# Side-chain swaps in a nanobody against LolB

Target, the outer-membrane lipoprotein LolB of Escherichia coli: CSVTTPKGPGKSPDSPQWRQHQQDVRNLNQYQTRGAFAYISDQQKVYARFFWQQTGQDRYRLLLTNPLGSTELELNAQPGNVQLVDNKGQRYTADDAEEMIGKLTGMPIPLNSLRQWILGLPGDATDYKLDDQYRLSEITYSQNGKNWKVVYGGYDTKTQPAMPANMELTDGGQRIKLKMDNWIVK

Starting binder, a nanobody of 117 residues: EVQLVESGGGLVQPGRSLTLSCAASGFTDSIVYMGWYRQAPGKQRELVAAIEGTSIHYADSVKGRFTISRDNAKNSIYLQMNSLRPEDTALYYCAAIIFDNMDKFYWGQGTQVTVSS

The predicted pose of the binder on its target:
């Protein structure tokens, strides 16, 4: 099985195996993943297929399509320039992808942190736990009035380093679910 | 194993009403899409009504006559079919997409609706 569930008591964040894993992930130059995305709150439930591709340090693309295959949103980010195309084909530009998505969709997705968390890296978070394979099992992170808890449900071991396969983010009454069906890493 | 079980079909006279039910089971993740399709003899299967997240969709031919609703506690959807016409005669299928495999449409076995004098 190429996807594993965390088992047993977690390992110490001070371990050299965790430091090595983080370095291996940070050394990836390009990566992409695809899968399922859900945003769930009191006001809305949004389900989509997603495609995430990073081709440079600050150059990435996010594509969301609804369950039936129609494009809901395409975001292309590069240094100093973020472009978004909505489901009506309207084009928007801004400096900040996270702020833009929140304004246009009503989904306050923590994209800046998620760019690290989706890779299994803690980003700016210092409160986290590892699984028994020296990979993140959960993160607790507070910023800007939000109190995110991130839980990893498993890792795809078809790549080296192993990459997250399932994760869920919660903040009060809202929840974000991600399932990464596969990874291509370089 | 994911299962969709339709019920409520039957033979009815034109102008009458019928309620279809579909219950989903055999999964632990969220239902992201659930809806009704129909197929008349010699025709392609077509969408009738569906719930996608919090959005509801209807085929033009049934708008104003059919209403889809959902009971999340029972993982069920219903189709209230009013003002039935002979052209509504078809095998009605329940379909669903579950979050754990967004590329998989699950289908029920279907329930027959026949509208005739």

The site comprised a face of LolB's strands, including A36, F37, A38, Y47, R49 and K177, and the loops bearing Q44 and N66 to L68. The binder's CDR3 lay against the strands, and all three CDRs reached the target's P67 or L68. Numbering is sequential along each chain and follows no antibody scheme.

All structures and binding outcomes were computed, so they are plausible estimates and not measurements. Each round was compared with the parent, the best design up to that point.

Round 1. For F99I, the predicted binding verdict was unfavorable. In CDR3, F99 had rested against LolB A36, F37, A38, Y47 and K177. With isoleucine the binder took a different pose, meeting LolB A38, I40, R175 and K177 and forming a backbone hydrogen bond to the last. The ring may have helped set the original orientation, and the starting design was kept.

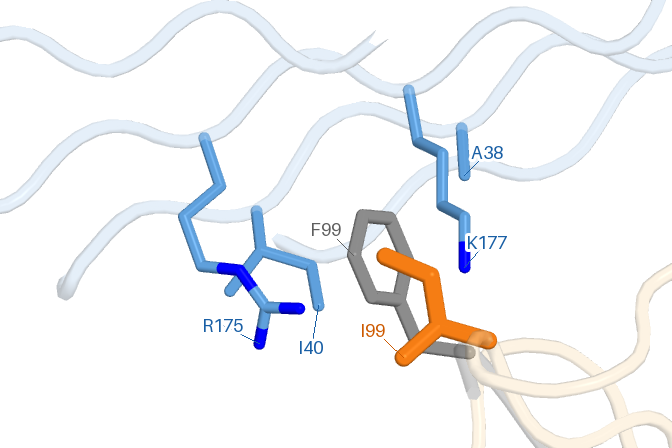
F99I near LolB A38, I40, R175 and K177, with the old binder laid onto the new pose (old side chain gray, new orange, target residues blue). Each close-up shows one of several predicted models, with close polar atoms joined by dashes; the discussion ignores those that don't recur across predictions.

Round 2. The Y33W variant was expected to bind about as well as the parent. Either aromatic residue at this CDR1 position leaned on LolB L68, while binder S30 and F99 lost contact with LolB Y47. The larger ring offered no evident advantage and was not retained.

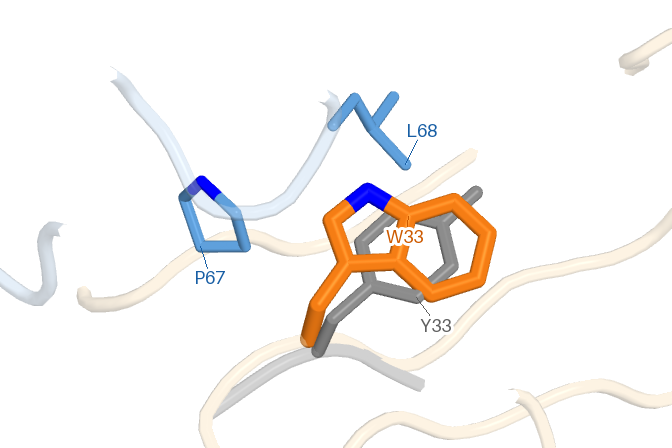
Y33W beside LolB P67 and L68.

Round 3. After I97K, modelled binding improved slightly. In CDR3, a nonpolar contact with LolB P67 gave way to a hydrogen bond to its backbone, which an isoleucine side chain cannot donate. Binder Y33 also reached that proline, and binder D100 formed a salt bridge with LolB K179. These gains apparently just outweighed the withdrawal of binder S30 and F99 from LolB Y47 and of binder M102 from the proline. This variant became the parent.

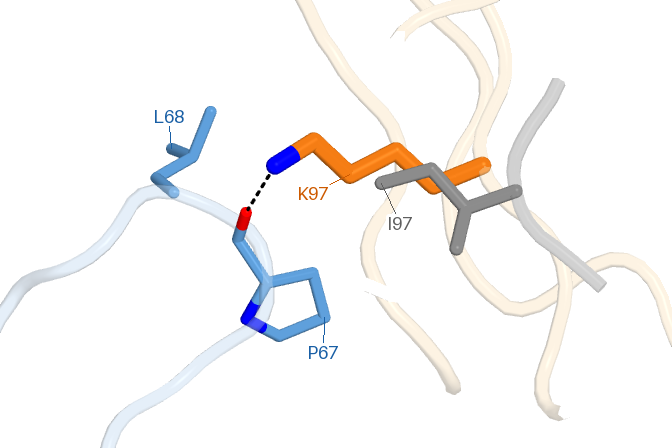
I97K beside LolB P67 and L68.

Round 4. With Y33L in place, the parent was predicted to be outperformed. Leucine touched LolB P67 and L68 as tyrosine had, but binder L47 and A50 now joined it around the target leucine. A smaller aliphatic side chain probably let this nonpolar loop settle closer. Binder E52 lost its contact with LolB N66, and binder D100 its backbone hydrogen bond to LolB K179. The swap was carried forward.

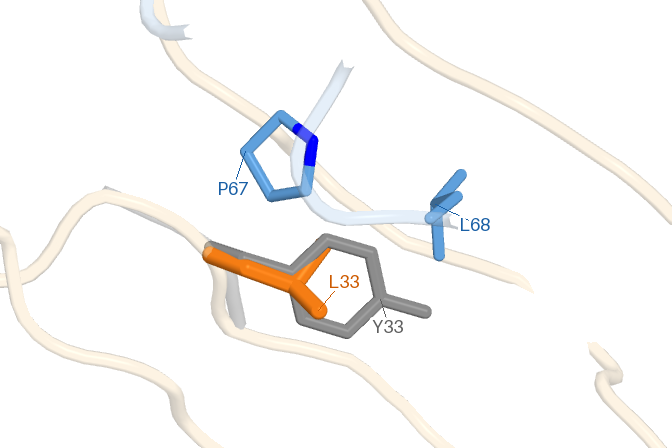
Y33L beside LolB P67 and L68.

Round 5. For S55R, the computed verdict was neutral. Serine in CDR2 had made no consistent contact, whereas arginine formed a salt bridge with LolB E72. However, binder L47 and A50 left LolB L68, and binder T54 lost its backbone pairing with LolB K45. Gain and losses may have cancelled, and the parent stood.

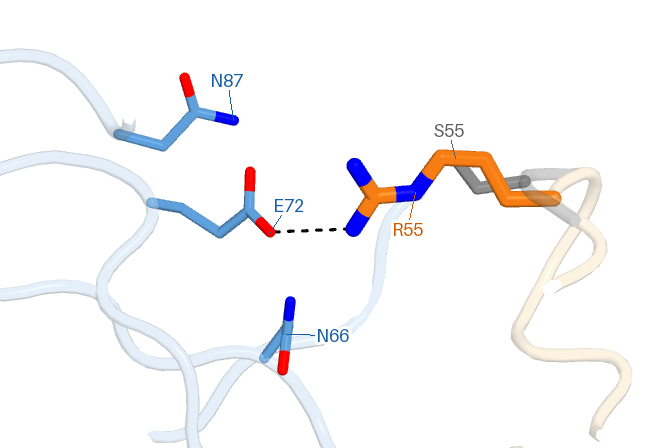
S55R with LolB N66, E72 and N87.

Round 6. The T54D variant was predicted to bind as well as the parent. In CDR2, threonine had lain against LolB Q44 and K45, hydrogen bonding to the latter's backbone through both its side chain and its main chain. Aspartate kept only the side-chain bond, and binder M102 left LolB Y47. The lost contacts seemed to matter little, but the swap was not adopted.

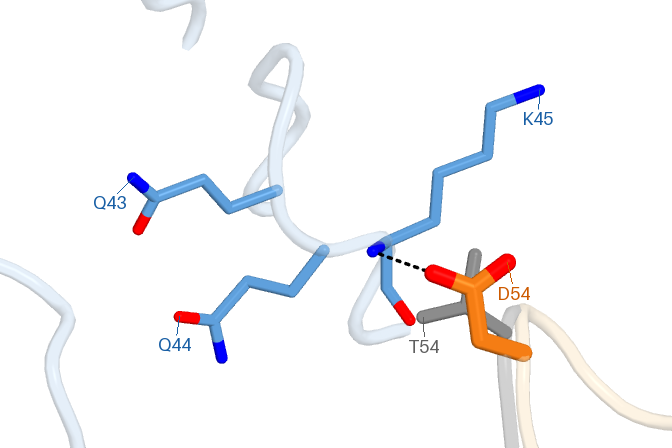
T54D with LolB Q43, Q44 and K45.

Round 7. After T54G + K97I + F105L, predicted binding deteriorated. G54 only grazed LolB K45, I97 touched LolB P67 without the lysine's hydrogen bond, and position 105 had no lasting contact in either form. Binder A50 and M102 lost contact with LolB L68 and Y47, respectively. A salt bridge from binder D29 to LolB K177 and backbone hydrogen bonds to LolB R49 and K179 did not compensate. No single swap could be blamed, and all were dropped.

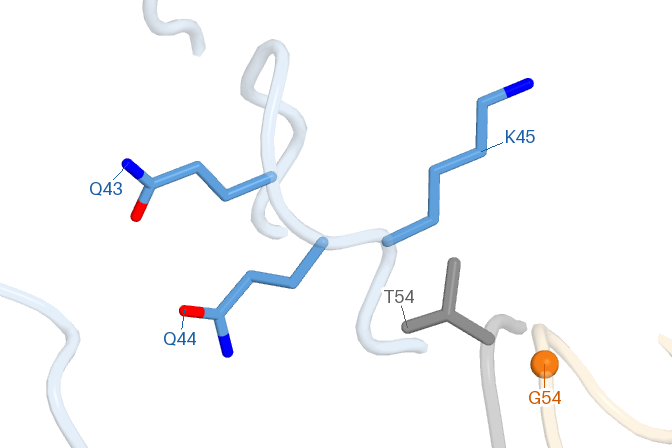
T54G with LolB Q43, Q44 and K45.

Round 8. With F99D, the parent was expected to be the better binder by far. Phenylalanine had covered LolB A36, F37, A38 and K177, while the variant could not be placed reliably on the target. Aspartate is short and costly to remove from water, which probably made it a poor match for this largely nonpolar patch.

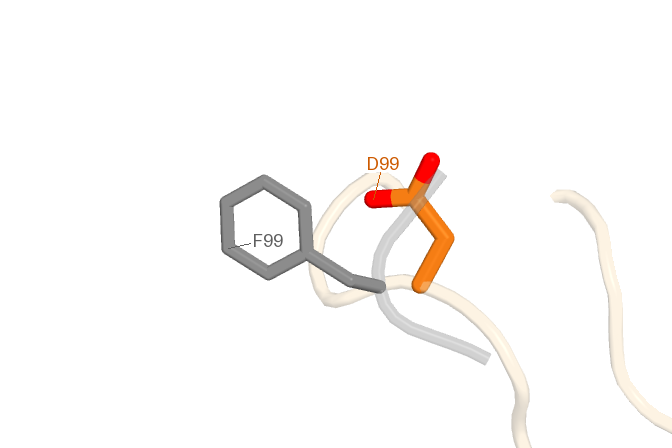
F99D, with the old binder laid onto the new pose and no target residue near enough to draw.

Round 9. The predicted verdict on L33M was neutral. Methionine preserved the contacts with LolB P67 and L68, and binder E52 also reached the latter. Together with rounds 2 and 4, this suggested that the loop suited an aliphatic partner at position 33 better than a bulky ring. Leucine stayed.

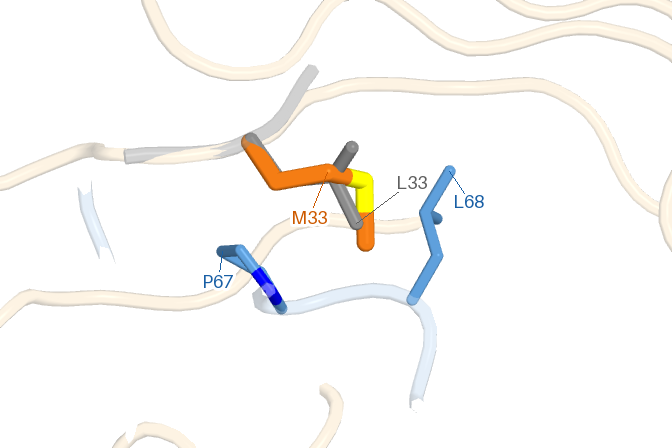
L33M beside LolB P67 and L68.

Round 10. The F99V variant was predicted to bind far less tightly than the parent. Of the patch that phenylalanine had covered, valine merely brushed LolB A36. Binder M102 lost that alanine too, and the salt bridge from binder D103 to LolB R49 disappeared. Nonpolar character alone was apparently insufficient without the size to span the patch.

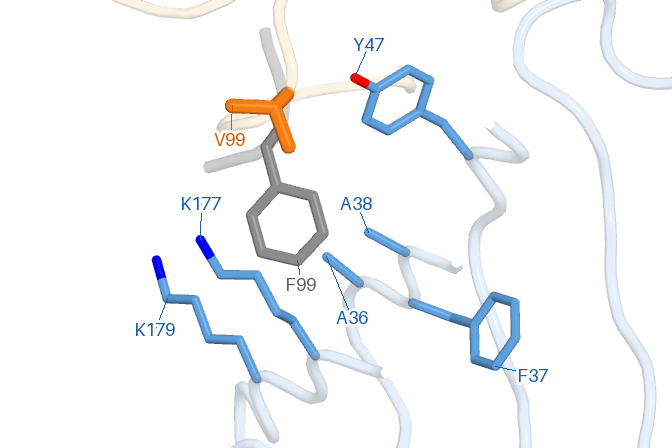
F99V with LolB A36, F37, A38, Y47, K177 and K179.

Round 11. After F99I, now made in the parent carrying L33 and K97, modelled binding again deteriorated. Isoleucine met LolB Y47 in place of A36, F37, A38 and K177. Binder M102 shifted from LolB Y47 to P67, and binder L47 and K97 lost packing against the loop bearing that proline. The flat ring seemed to fit the strands better than any replacement tried, and F99 was kept.

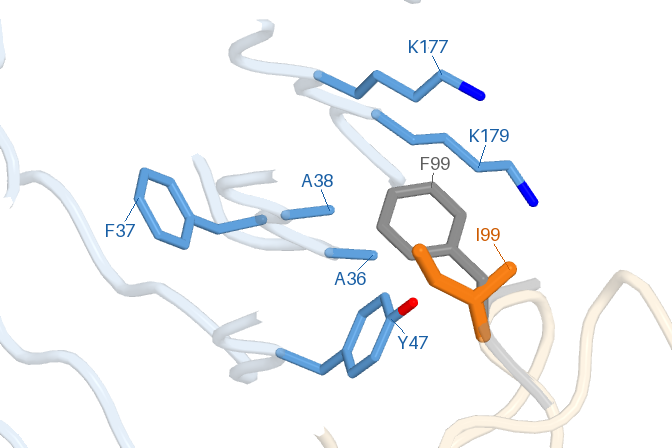
F99I with LolB A36, F37, A38, Y47, K177 and K179.

Round 12. With E52Y + T54N + N101D, the parent was predicted to be slightly outperformed. In CDR2, E52 had touched LolB P67 but sat near the like charge of LolB E72. Tyrosine removed that charge, lay along LolB N66, P67 and L68, and hydrogen bonded to the asparagine. Binder N54 kept the backbone pairing with LolB K45 and bonded to the backbone of LolB Q43, while position 101 remained without a regular contact. Binder F99 gained LolB K179, although binder V32 and K97 lost packing with LolB P67, and binder M102 with LolB Y47. All three swaps entered the new parent, their separate contributions unresolved.

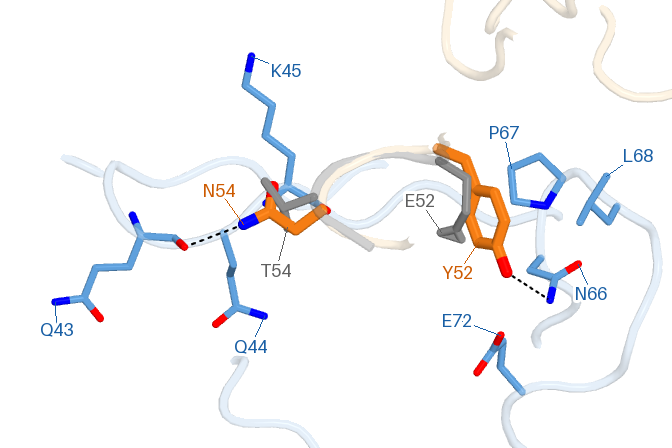
E52Y and T54N with LolB Q43, Q44, K45, N66, P67, L68 and E72.

Round 13. For G53S, the modelled verdict was neutral. Glycine had only skimmed LolB K45 and Y47, whereas serine hydrogen bonded to the latter's backbone, and binder V32 regained LolB P67. The contacts did not explain the lack of benefit, and the parent was unchanged.

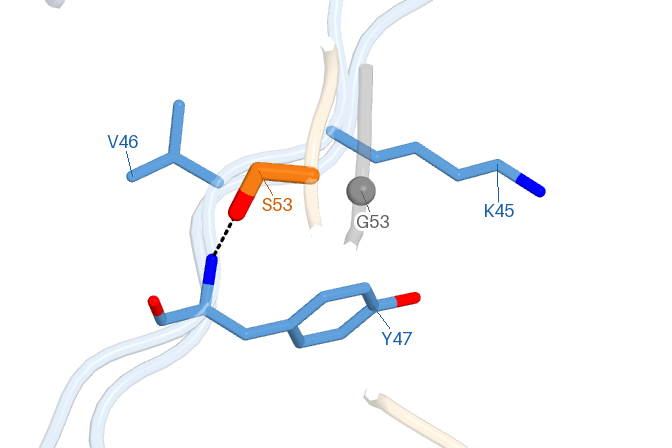
G53S with LolB K45, V46 and Y47.

Round 14. The F105L variant was expected to bind as well as the parent. Neither side chain engaged the target consistently, and phenylalanine stayed. This made F105L a less likely cause of the decline in round 7.

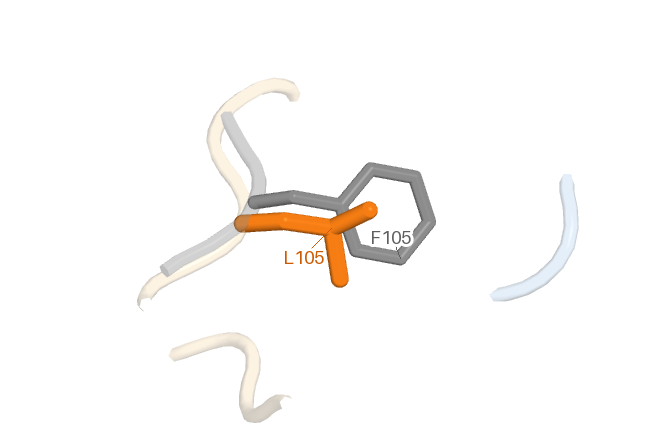
F105L, with no target residue near enough to draw.

Round 15. After N54Q, computed binding remained comparable. The longer amide gave up asparagine's bond to LolB Q43 and its backbone pairing, instead touching LolB Q44 and bonding through its side chain to the LolB K45 backbone. The two arrangements appeared interchangeable, and N54 remained.

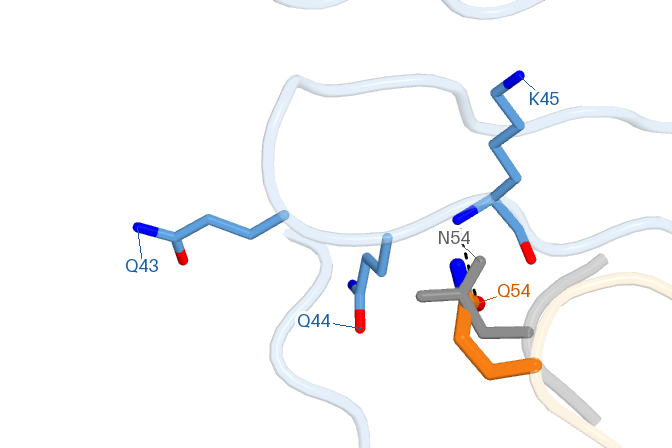
N54Q with LolB Q43, Q44 and K45.

Round 16. With N54T, the parent was predicted to be matched, and it was retained. Threonine recovered its earlier contacts with LolB Q44 and K45, while binder F99 left LolB K179 and binder D103 approached the like-charged LolB D181. This reversal implied that the small gain in round 12 owed more to E52Y or N101D, with the contacts pointing to the tyrosine.

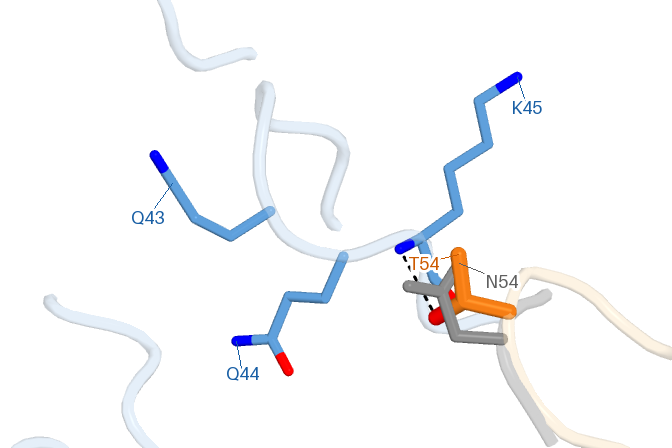
N54T with LolB Q43, Q44 and K45.

Round 17. For N54G + I56T + I98T, the predicted verdict was neutral, and none was kept. Glycine lost the hydrogen bonds and scarcely reached LolB K45, while positions 56 and 98 had no stable contact before or after. Binder V32 and M102 gained LolB P67 and Y47, respectively, as binder F99 and D100 left LolB K179. Tolerance of glycine here left K97I the likeliest cause of the loss in round 7, though the parents differed.

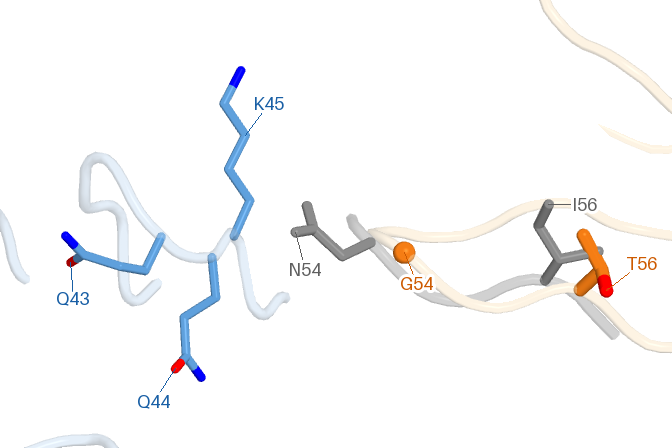
N54G and I56T with LolB Q43, Q44 and K45.

Round 18. The M102L variant was expected to bind about as tightly as the parent. In CDR3, leucine held LolB A36 and R49, lost LolB A48 and added a backbone hydrogen bond to the arginine, while binder D100 left LolB K179. A similarly sized nonpolar residue seemed to serve equally well, and methionine stayed.

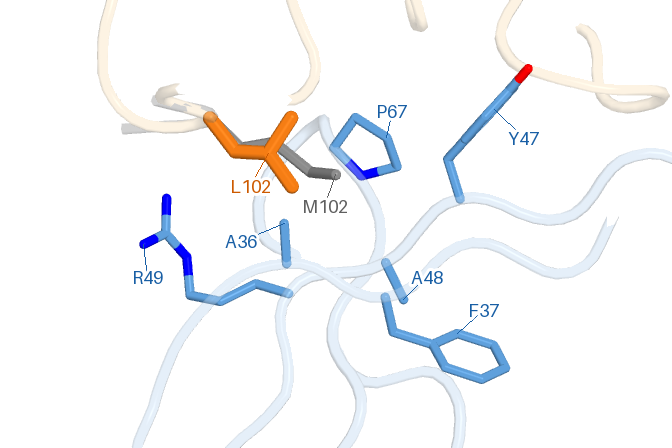
M102L with LolB A36, F37, Y47, A48, R49 and P67.

Round 19. After V32M, predicted binding deteriorated. In CDR1, methionine kept valine's contact with LolB Y47 and added LolB P67. Binder S30 also reached that tyrosine, and binder D29 formed a salt bridge with LolB K177. However, binder K97 came near the positive LolB R49, and binder D100 and M102 lost LolB K179 and A48, respectively. The longer side chain may have disturbed the seating of CDR3, and valine was kept.

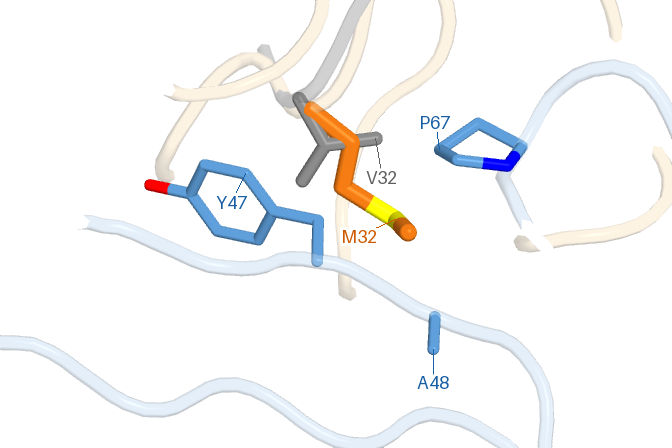
V32M with LolB Y47, A48 and P67.

The best design was that of round 12, carrying Y33L + E52Y + T54N + I97K + N101D. Its interface was modelled with confidence, and it was predicted to bind far better than the start.

Final sequence: EVQLVESGGGLVQPGRSLTLSCAASGFTDSIVLMGWYRQAPGKQRELVAAIYGNSIHYADSVKGRFTISRDNAKNSIYLQMNSLRPEDTALYYCAAKIFDDMDKFYWGQGTQVTVSS

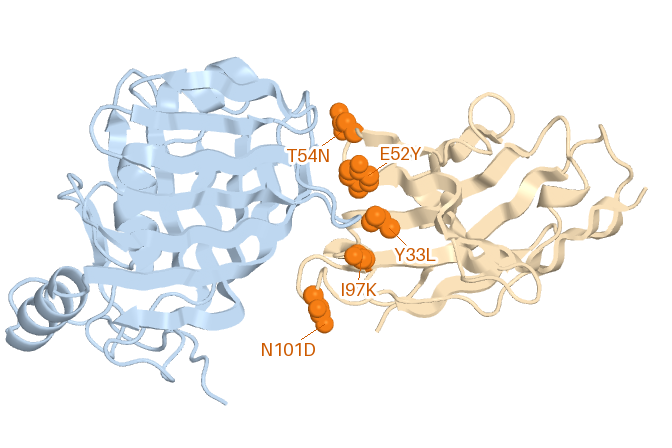
The final complex, with LolB pale blue, the binder pale orange and the side chains that differ from the start as orange spheres.

Against LolB, the predictions favor a binder that covers two nonpolar areas. On the strands, they favor phenylalanine at binder position 99 over LolB A36 to A38, with methionine or leucine at binder position 102 alongside. At the target's P67 and L68, they favor leucine or methionine over an aromatic residue at binder position 33 and, more modestly, a lysine at 97 that bonds to the loop backbone. Tyrosine at binder position 52 probably helps, although it was never tested alone. Binder positions 53, 54, 55 and 105 tolerated the swaps tried, and extra polar contacts at 53 and 55 brought no predicted gain. The changes to avoid are a smaller aliphatic or acidic residue at binder position 99 and the longer methionine in place of valine at 32.